# A nanobody against an RCK C-terminal domain

The surface our nanobody covers is made mostly of loops, where leucine, proline and methionine form a nonpolar patch flanked by charged side chains. It belongs to an RCK C-terminal domain-containing protein from Aquificota.

Target: MKRVGATEVVPQDVIGATRMASYIIHPAVVNFLDLLQHSGDFALKLEEVVVPEDSHFCGRILKEIKIPSKTGAIVIGIKRKDGEFIISPTSSQMILPGDILIVLGTKENIEKLKEYIKESQKVEK

Starting nanobody: QVQLQESGGGLVQAGGSLRLSCAASGNISSNDIMGWYRQAPGKEREFVAAIKGISNTYYADSVKGRFTISRDNAKNTVYLQMNSLKPEDTAVYYCASLDLEYWGQGTQVTVSS

The two are predicted to dock like this:
């Protein structure tokens, strides 16, 4: 059972039953979610990376930027400065100044992304 | 099929102003992102400004405060008001839409010192 935080309470028996059903139906999904819950040793982190207004990312699409091959990180979402959320952005998705990238990757991947987003464009010629 | 046509470029002295227009034909939603890009000789194309709808505007850091993007959906036209022009603003300016799928042919802006 667990009720934590201010806004909702979920009975422990409902949580346990939901998890058991997920193992029966979606065992790989549960294994993946376990990787996200572990800290310290684990590979996968879900983090926000802000696009600086002078970044070479601005005005380019994900296909041109090539974040996965350059950094190993994966952009799973984008929050526009107008409040719009873009879920599972396609390769044609444009990055704009002030976007917040929601990224999945190891600590090393995300550190590489933070460096890549600030690089000068000469590296990619 | 979308066709974009830029106009309004020219020669202007430093500190001057120009207004570029991008007339679009074809099926562009008012919610699509339209943008301006520029390319100076020997340089890569760079982002200048973008607009989503009529009020959500985005600017490259180098032009912020000097350039204003706007959109008239009734005329299917996007504008770039360029004030306080500098010689480094000299470039061919391109209008683009729909995740950079459609581009105009460009209009030359030359800022003399």
């Amino acid at each position: 059972m667990k009720r934590v935080g201010a806004t909702e309470v979920v009975p422990q028996d409902v949580i346990g039953a939901t998890r058991m059903a997920s193992y029966i139906i979606h065992p790989a999904v549960v294994n993946f979610l376990d990787l996200l819950q572990h800290s310290g040793d684990f590979a996968l982190k879900l983090e926000e990376v802000v696009v600086p207004e002078d970044s070479h990312f601005c005005g380019r699409i994900l296909k041109e930027i090539k974040i996965p091959s350059k950094t190993g990180a994966i952009v799973i979402g984008i929050k526009r400065k107008d409040g719009e959320f873009i879920i599972s952005p396609t390769s044609s998705q444009m990055i704009l100044p002030g976007d917040i990238l929601i990224v999945l990757g190891t600590k090393e991947n995300i550190e590489k992304l933070k460096e890549y987003i600030k690089e000068s464009q000469k590296v990619e010629k | 099929q979308v066709q974009l046509q830029e106009s309004g470029g020219g020669l202007v002295q430093a500190g001057g102003s120009l207004r570029l227009s991008c007339a679009a034909s074809g099926n562009i939603s008012s919610n699509d992102i339209m943008g301006w890009y520029r390319q100076a000789p020997g340089k890569e194309r760079e982002f200048v400004a973008a607009i989503k709808g009529i009020s959500n505007t985005y600017y490259a850091d180098s032009v912020k405060g000097r350039f204003t993007i706007s959109r008239d959906n009734a005329k299917n036209t996007v504008y770039l008001q360029m004030n306080s022009l500098k010689p480094e603003d000299t470039a061919v300016y391109y209008c683009a839409s729909l995740d950079l799928e459609y581009w105009g042919q460009g209009t030359q802006v030359t800022v003399s010192s």

Every complex here is a model, and every binding outcome is a prediction drawn from such models. Numbering runs sequentially along each chain, without an antibody scheme. We compare each mutant with the reference, the best design so far.

## 1. Positions 58 and 59

We begin in the binder's CDR2, with Y to R at position 58 and Y to S at position 59. Y58 rests against target K81, L96 and P97, while Y59 only grazes P97. The mutant is far inferior by the score, and no reliable pose emerges. Arginine may be unwelcome beside the positive K81, though either replacement could be responsible.

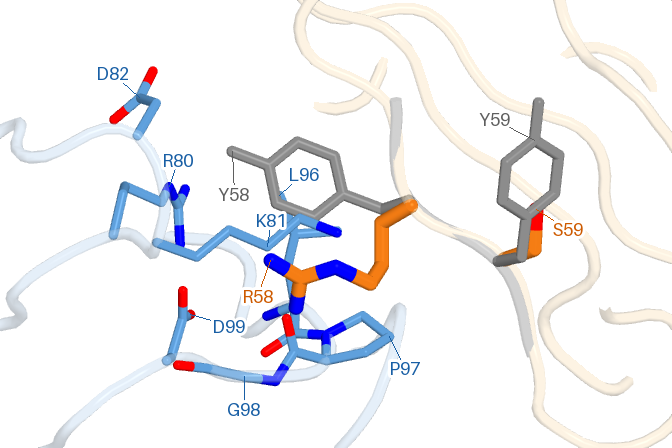
Y to R at position 58 and Y to S at position 59 on the reference pose, near target K81, L96 and P97, with old side chains gray, new ones orange and target residues blue. These views use one predicted model apiece and draw its polar contacts as dashes; the description keeps to bonds found in a majority of the models.

## 2. Positions 33 and 50

Next come I to L at position 33 and A to P at position 50. I33 brushes target R80, M94 and L96, and A50 brushes L96. We expect a much weaker binder, with uncertain placement. Such light contacts explain little, but proline might distort the nanobody's strand.

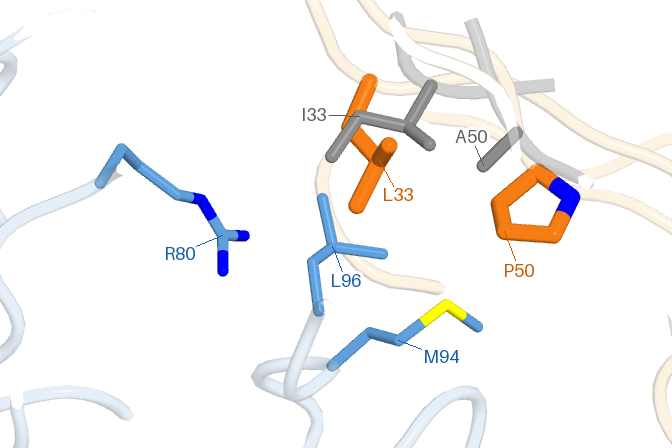
I to L at position 33 and A to P at position 50, with target R80, M94 and L96.

## 3. Position 100

In CDR3, L to S at position 100 changes a residue that lies against target M94. This mutant underperforms badly in silico and finds no convincing pose. A small, polar serine probably cannot replace leucine's hydrophobic contact with methionine.

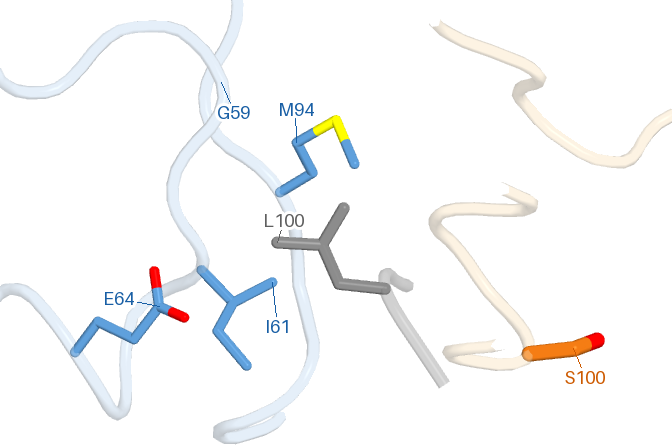
L to S at position 100 on the reference pose, near target I61 and M94.

## 4. Positions 57 and 58

Now take T to E at position 57 with Y to N at position 58. The backbone of T57 hydrogen-bonds to target K81, and Y58 covers K81, L96 and P97. By the score, the pair is far inferior. Its pose is unresolved; losing the ring is a plausible cause, but we cannot exclude the glutamate.

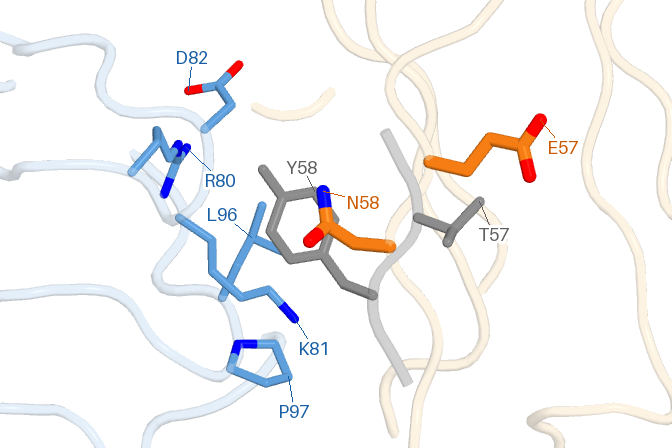
T to E at position 57 and Y to N at position 58, with target K81, L96 and P97.

## 5. Position 100

Here L to T at position 100 alters the partner of target M94. The result is expected to be a far weaker binder, and it cannot be placed reliably. Threonine offers a methyl group that serine lacks, yet it may be too short and polar.

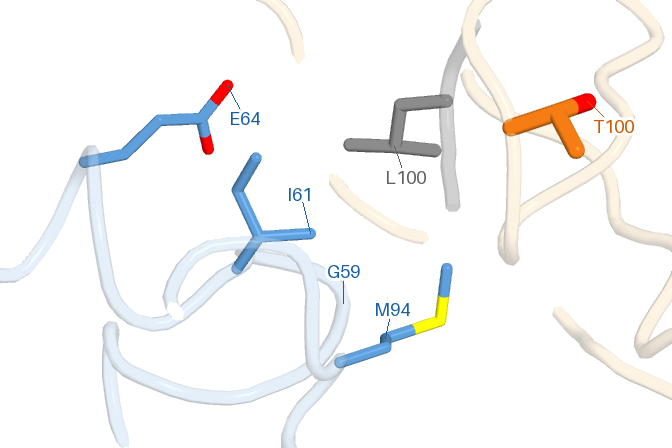
L to T at position 100 on the reference pose, beside target I61 and M94.

## 6. Positions 58 and 99

This mutant combines Y to L at position 58 with D to E at position 99. Binder Y58 meets target K81, L96 and P97, and binder D99 meets target S92. In silico it underperforms severely, leaving no trustworthy contacts to inspect. Leucine may lack the flat face needed here, or the longer acid may fit poorly.

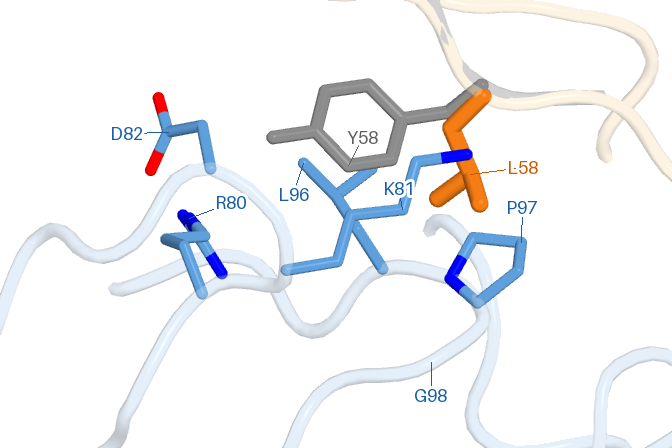
Y to L at position 58 on the reference pose, near target K81, L96 and P97.

## 7. Positions 58 and 100

Consider Y to F at position 58, over target K81, L96 and P97, together with L to E at position 100, against target M94. A much weaker binder is expected, and its pose is doubtful. Phenylalanine keeps the ring, so a charge beside methionine is the likelier culprit, although the missing hydroxyl could also matter.

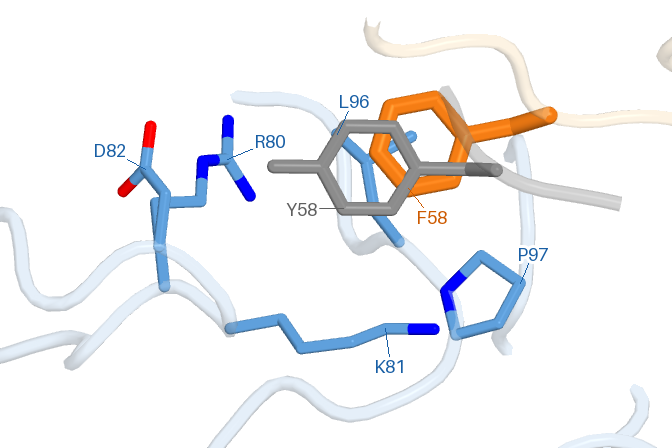
Y to F at position 58, with target K81, L96 and P97.

## 8. Position 100

With L to Y at position 100, the residue touching target M94 becomes aromatic. This mutant is greatly inferior by the score and has no dependable pose. Since both smaller and larger side chains fare poorly, the site may select for leucine's shape and nonpolar character.

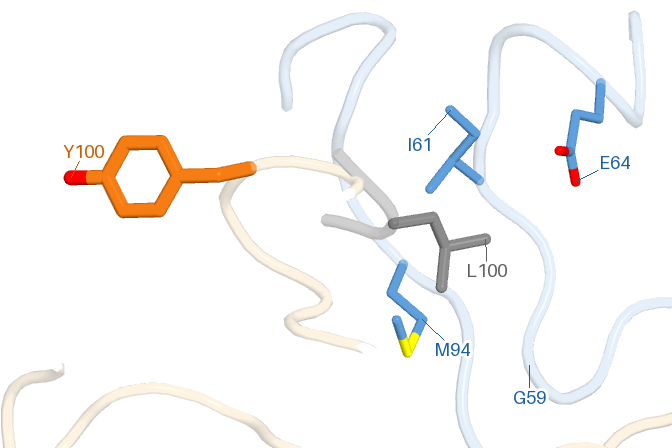
L to Y at position 100 on the reference pose, near target I61, E64 and M94.

## 9. Position 99

D to F at position 99 replaces the binder's acid that leans on target S92. The mutant underperforms heavily in silico, without settling into a credible complex. A bulky hydrophobic ring may be a poor neighbor for that small polar residue.

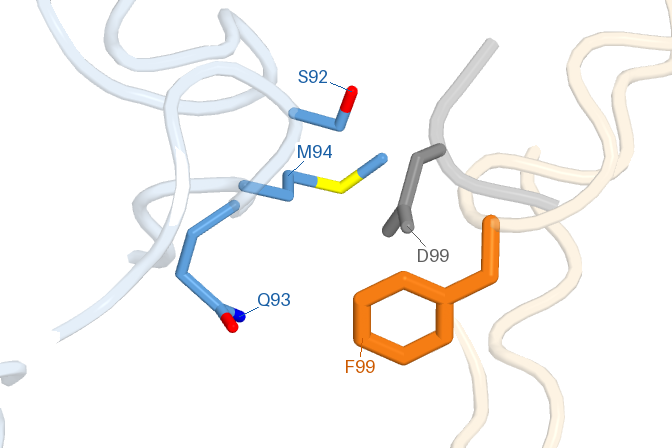
D to F at position 99 on the reference pose, with target S92, Q93 and M94.

## 10. Positions 33 and 52

We pair I to V at position 33 with K to P at position 52. I33 lightly contacts target R80, M94 and L96, while K52 forms salt bridges with target D82 and E84. The mutant is expected to bind far more weakly, and its placement is unclear. Proline removes the positive charge and constrains the backbone, which could explain this, but valine's share is unknown.

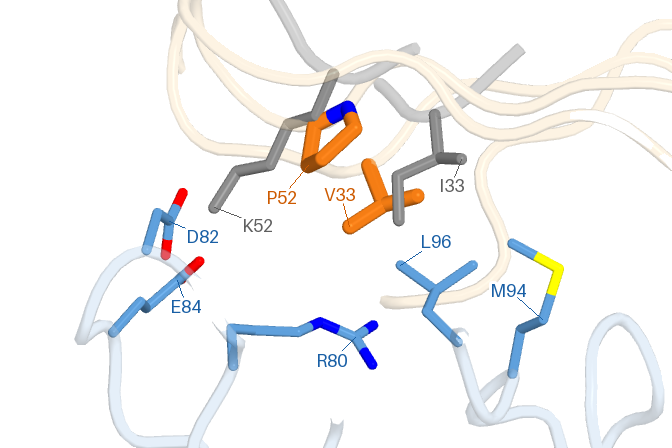
I to V at position 33 and K to P at position 52, with target R80, D82, E84, M94 and L96.

## 11. Positions 29 and 100

Here we have S to D at position 29 and L to S at position 100. S29 has no lasting contact with the target, whereas L100 sits against target M94. The combination is far inferior by the score, with no reliable pose. Serine at 100 does the same alone, so the aspartate evidently fails to rescue it.

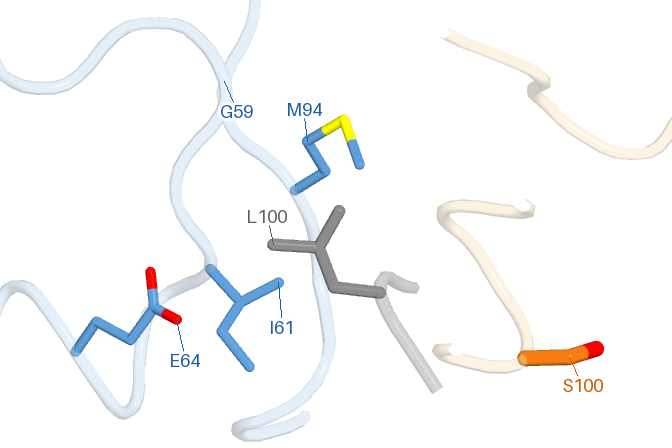
L to S at position 100 on the reference pose, near target G59, I61 and M94.

## 12. Position 58

Y to M at position 58 exchanges the ring on target K81, L96 and P97 for a flexible chain. It underperforms by a wide margin in silico, and the pose is unresolved. This replacement isolates position 58 and suggests that hydrophobicity is not enough: a flat ring may cover proline and leucine better.

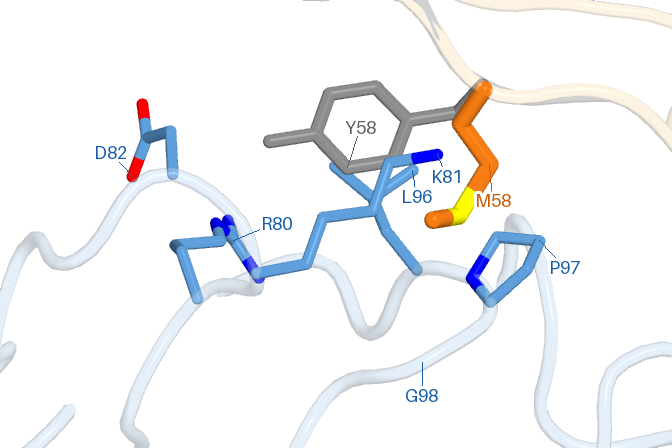
Y to M at position 58 on the reference pose, beside target K81, L96 and P97.

## 13. Position 56

N to S at position 56 shortens a CDR2 residue that touches and hydrogen-bonds to target D82. The mutant is superior by the score and becomes the reference. S56 keeps both interactions, so the contacts do not explain the gain. Perhaps the compact serine meets the carboxylate with less loss of flexibility.

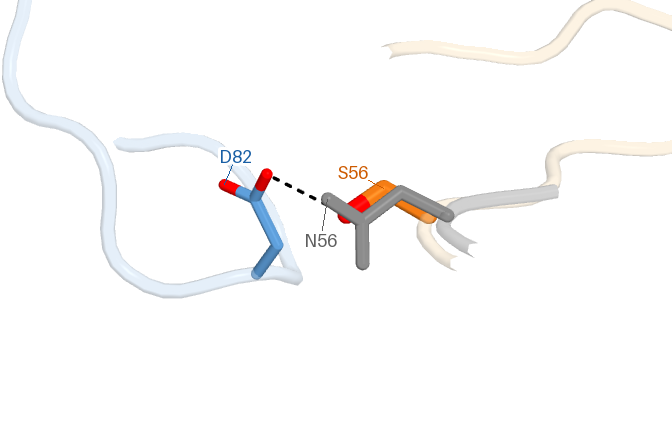
N to S at position 56, with target D82.

## 14. Positions 59 and 100

With S56 carried forward, we examine Y to F at position 59 and L to I at position 100. Y59 skims target P97, and L100 now presses on target I61 as well as M94. We expect a much weaker binder, with no convincing placement. Even a shifted branch at 100 may spoil the fit, though the replacement at 59 could contribute.

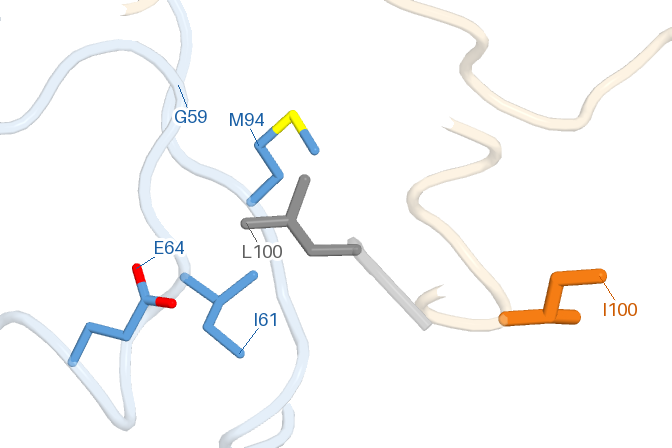
L to I at position 100 on the reference pose, near target I61 and M94.

## 15. Positions 55 and 98

This mutant has S to D at position 55 and L to S at position 98. Neither original residue touches the target consistently. It outperforms the reference in silico, and both replacements are kept. D55 makes no persistent contact, while S98 just reaches target I61, S92 and M94. A smaller residue might help CDR3 settle, but these faint contacts explain little, and neither replacement can take the credit alone.

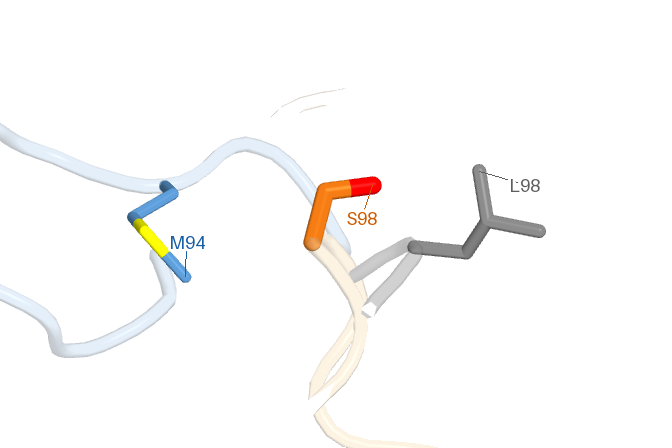
L to S at position 98, with target M94.

## 16. Positions 58 and 97

On this reference come Y to P at position 58 and S to T at position 97. Y58 still lies over target K81, L96 and P97, and binder S97 grazes target M94. The mutant is far inferior by the score and lacks a dependable pose, so the reference stands. Proline removes the aromatic face and may disrupt the strand; threonine's effect cannot be separated.

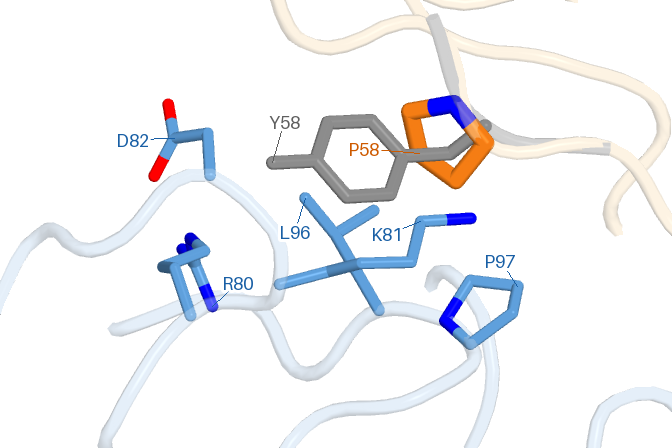
Y to P at position 58 on the reference pose, near target K81, L96 and P97.

## What this target wants

The best design is mutant 15, carrying S to D at position 55, N to S at position 56 and L to S at position 98. It is far superior to the start by the score, and its interface is predicted with moderate confidence.

Final nanobody: QVQLQESGGGLVQAGGSLRLSCAASGNISSNDIMGWYRQAPGKEREFVAAIKGIDSTYYADSVKGRFTISRDNAKNTVYLQMNSLKPEDTAVYYCASSDLEYWGQGTQVTVSS

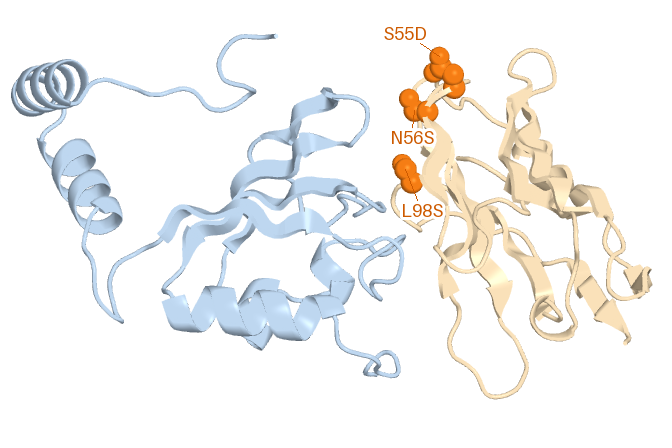
The whole final complex, with the target pale blue, the binder pale orange and side chains that differ from the start as orange spheres.

The predictions favor tyrosine at binder position 58, over target K81, L96 and P97, and leucine at 100, against target I61 and M94. The binder's framework extends this surface, with F47 on target C58, G59, L96 and P97, Y37 hydrogen-bonded to the backbone of target G59, and K64 in a salt bridge with target E53, though no mutant tests those three positions.

At the acidic edge, the models favor a positive lysine at binder position 52 for target D82 and E84, and a small hydrogen-bonding serine at 56 for D82. They also favor binder D55 and S98 as a pair. They disfavor losing the ring at 58, putting polar or bulkier residues at 100, and placing phenylalanine at 99. Every mutant introducing proline, at 50, 52 or 58, also fares poorly, although each carries a second replacement.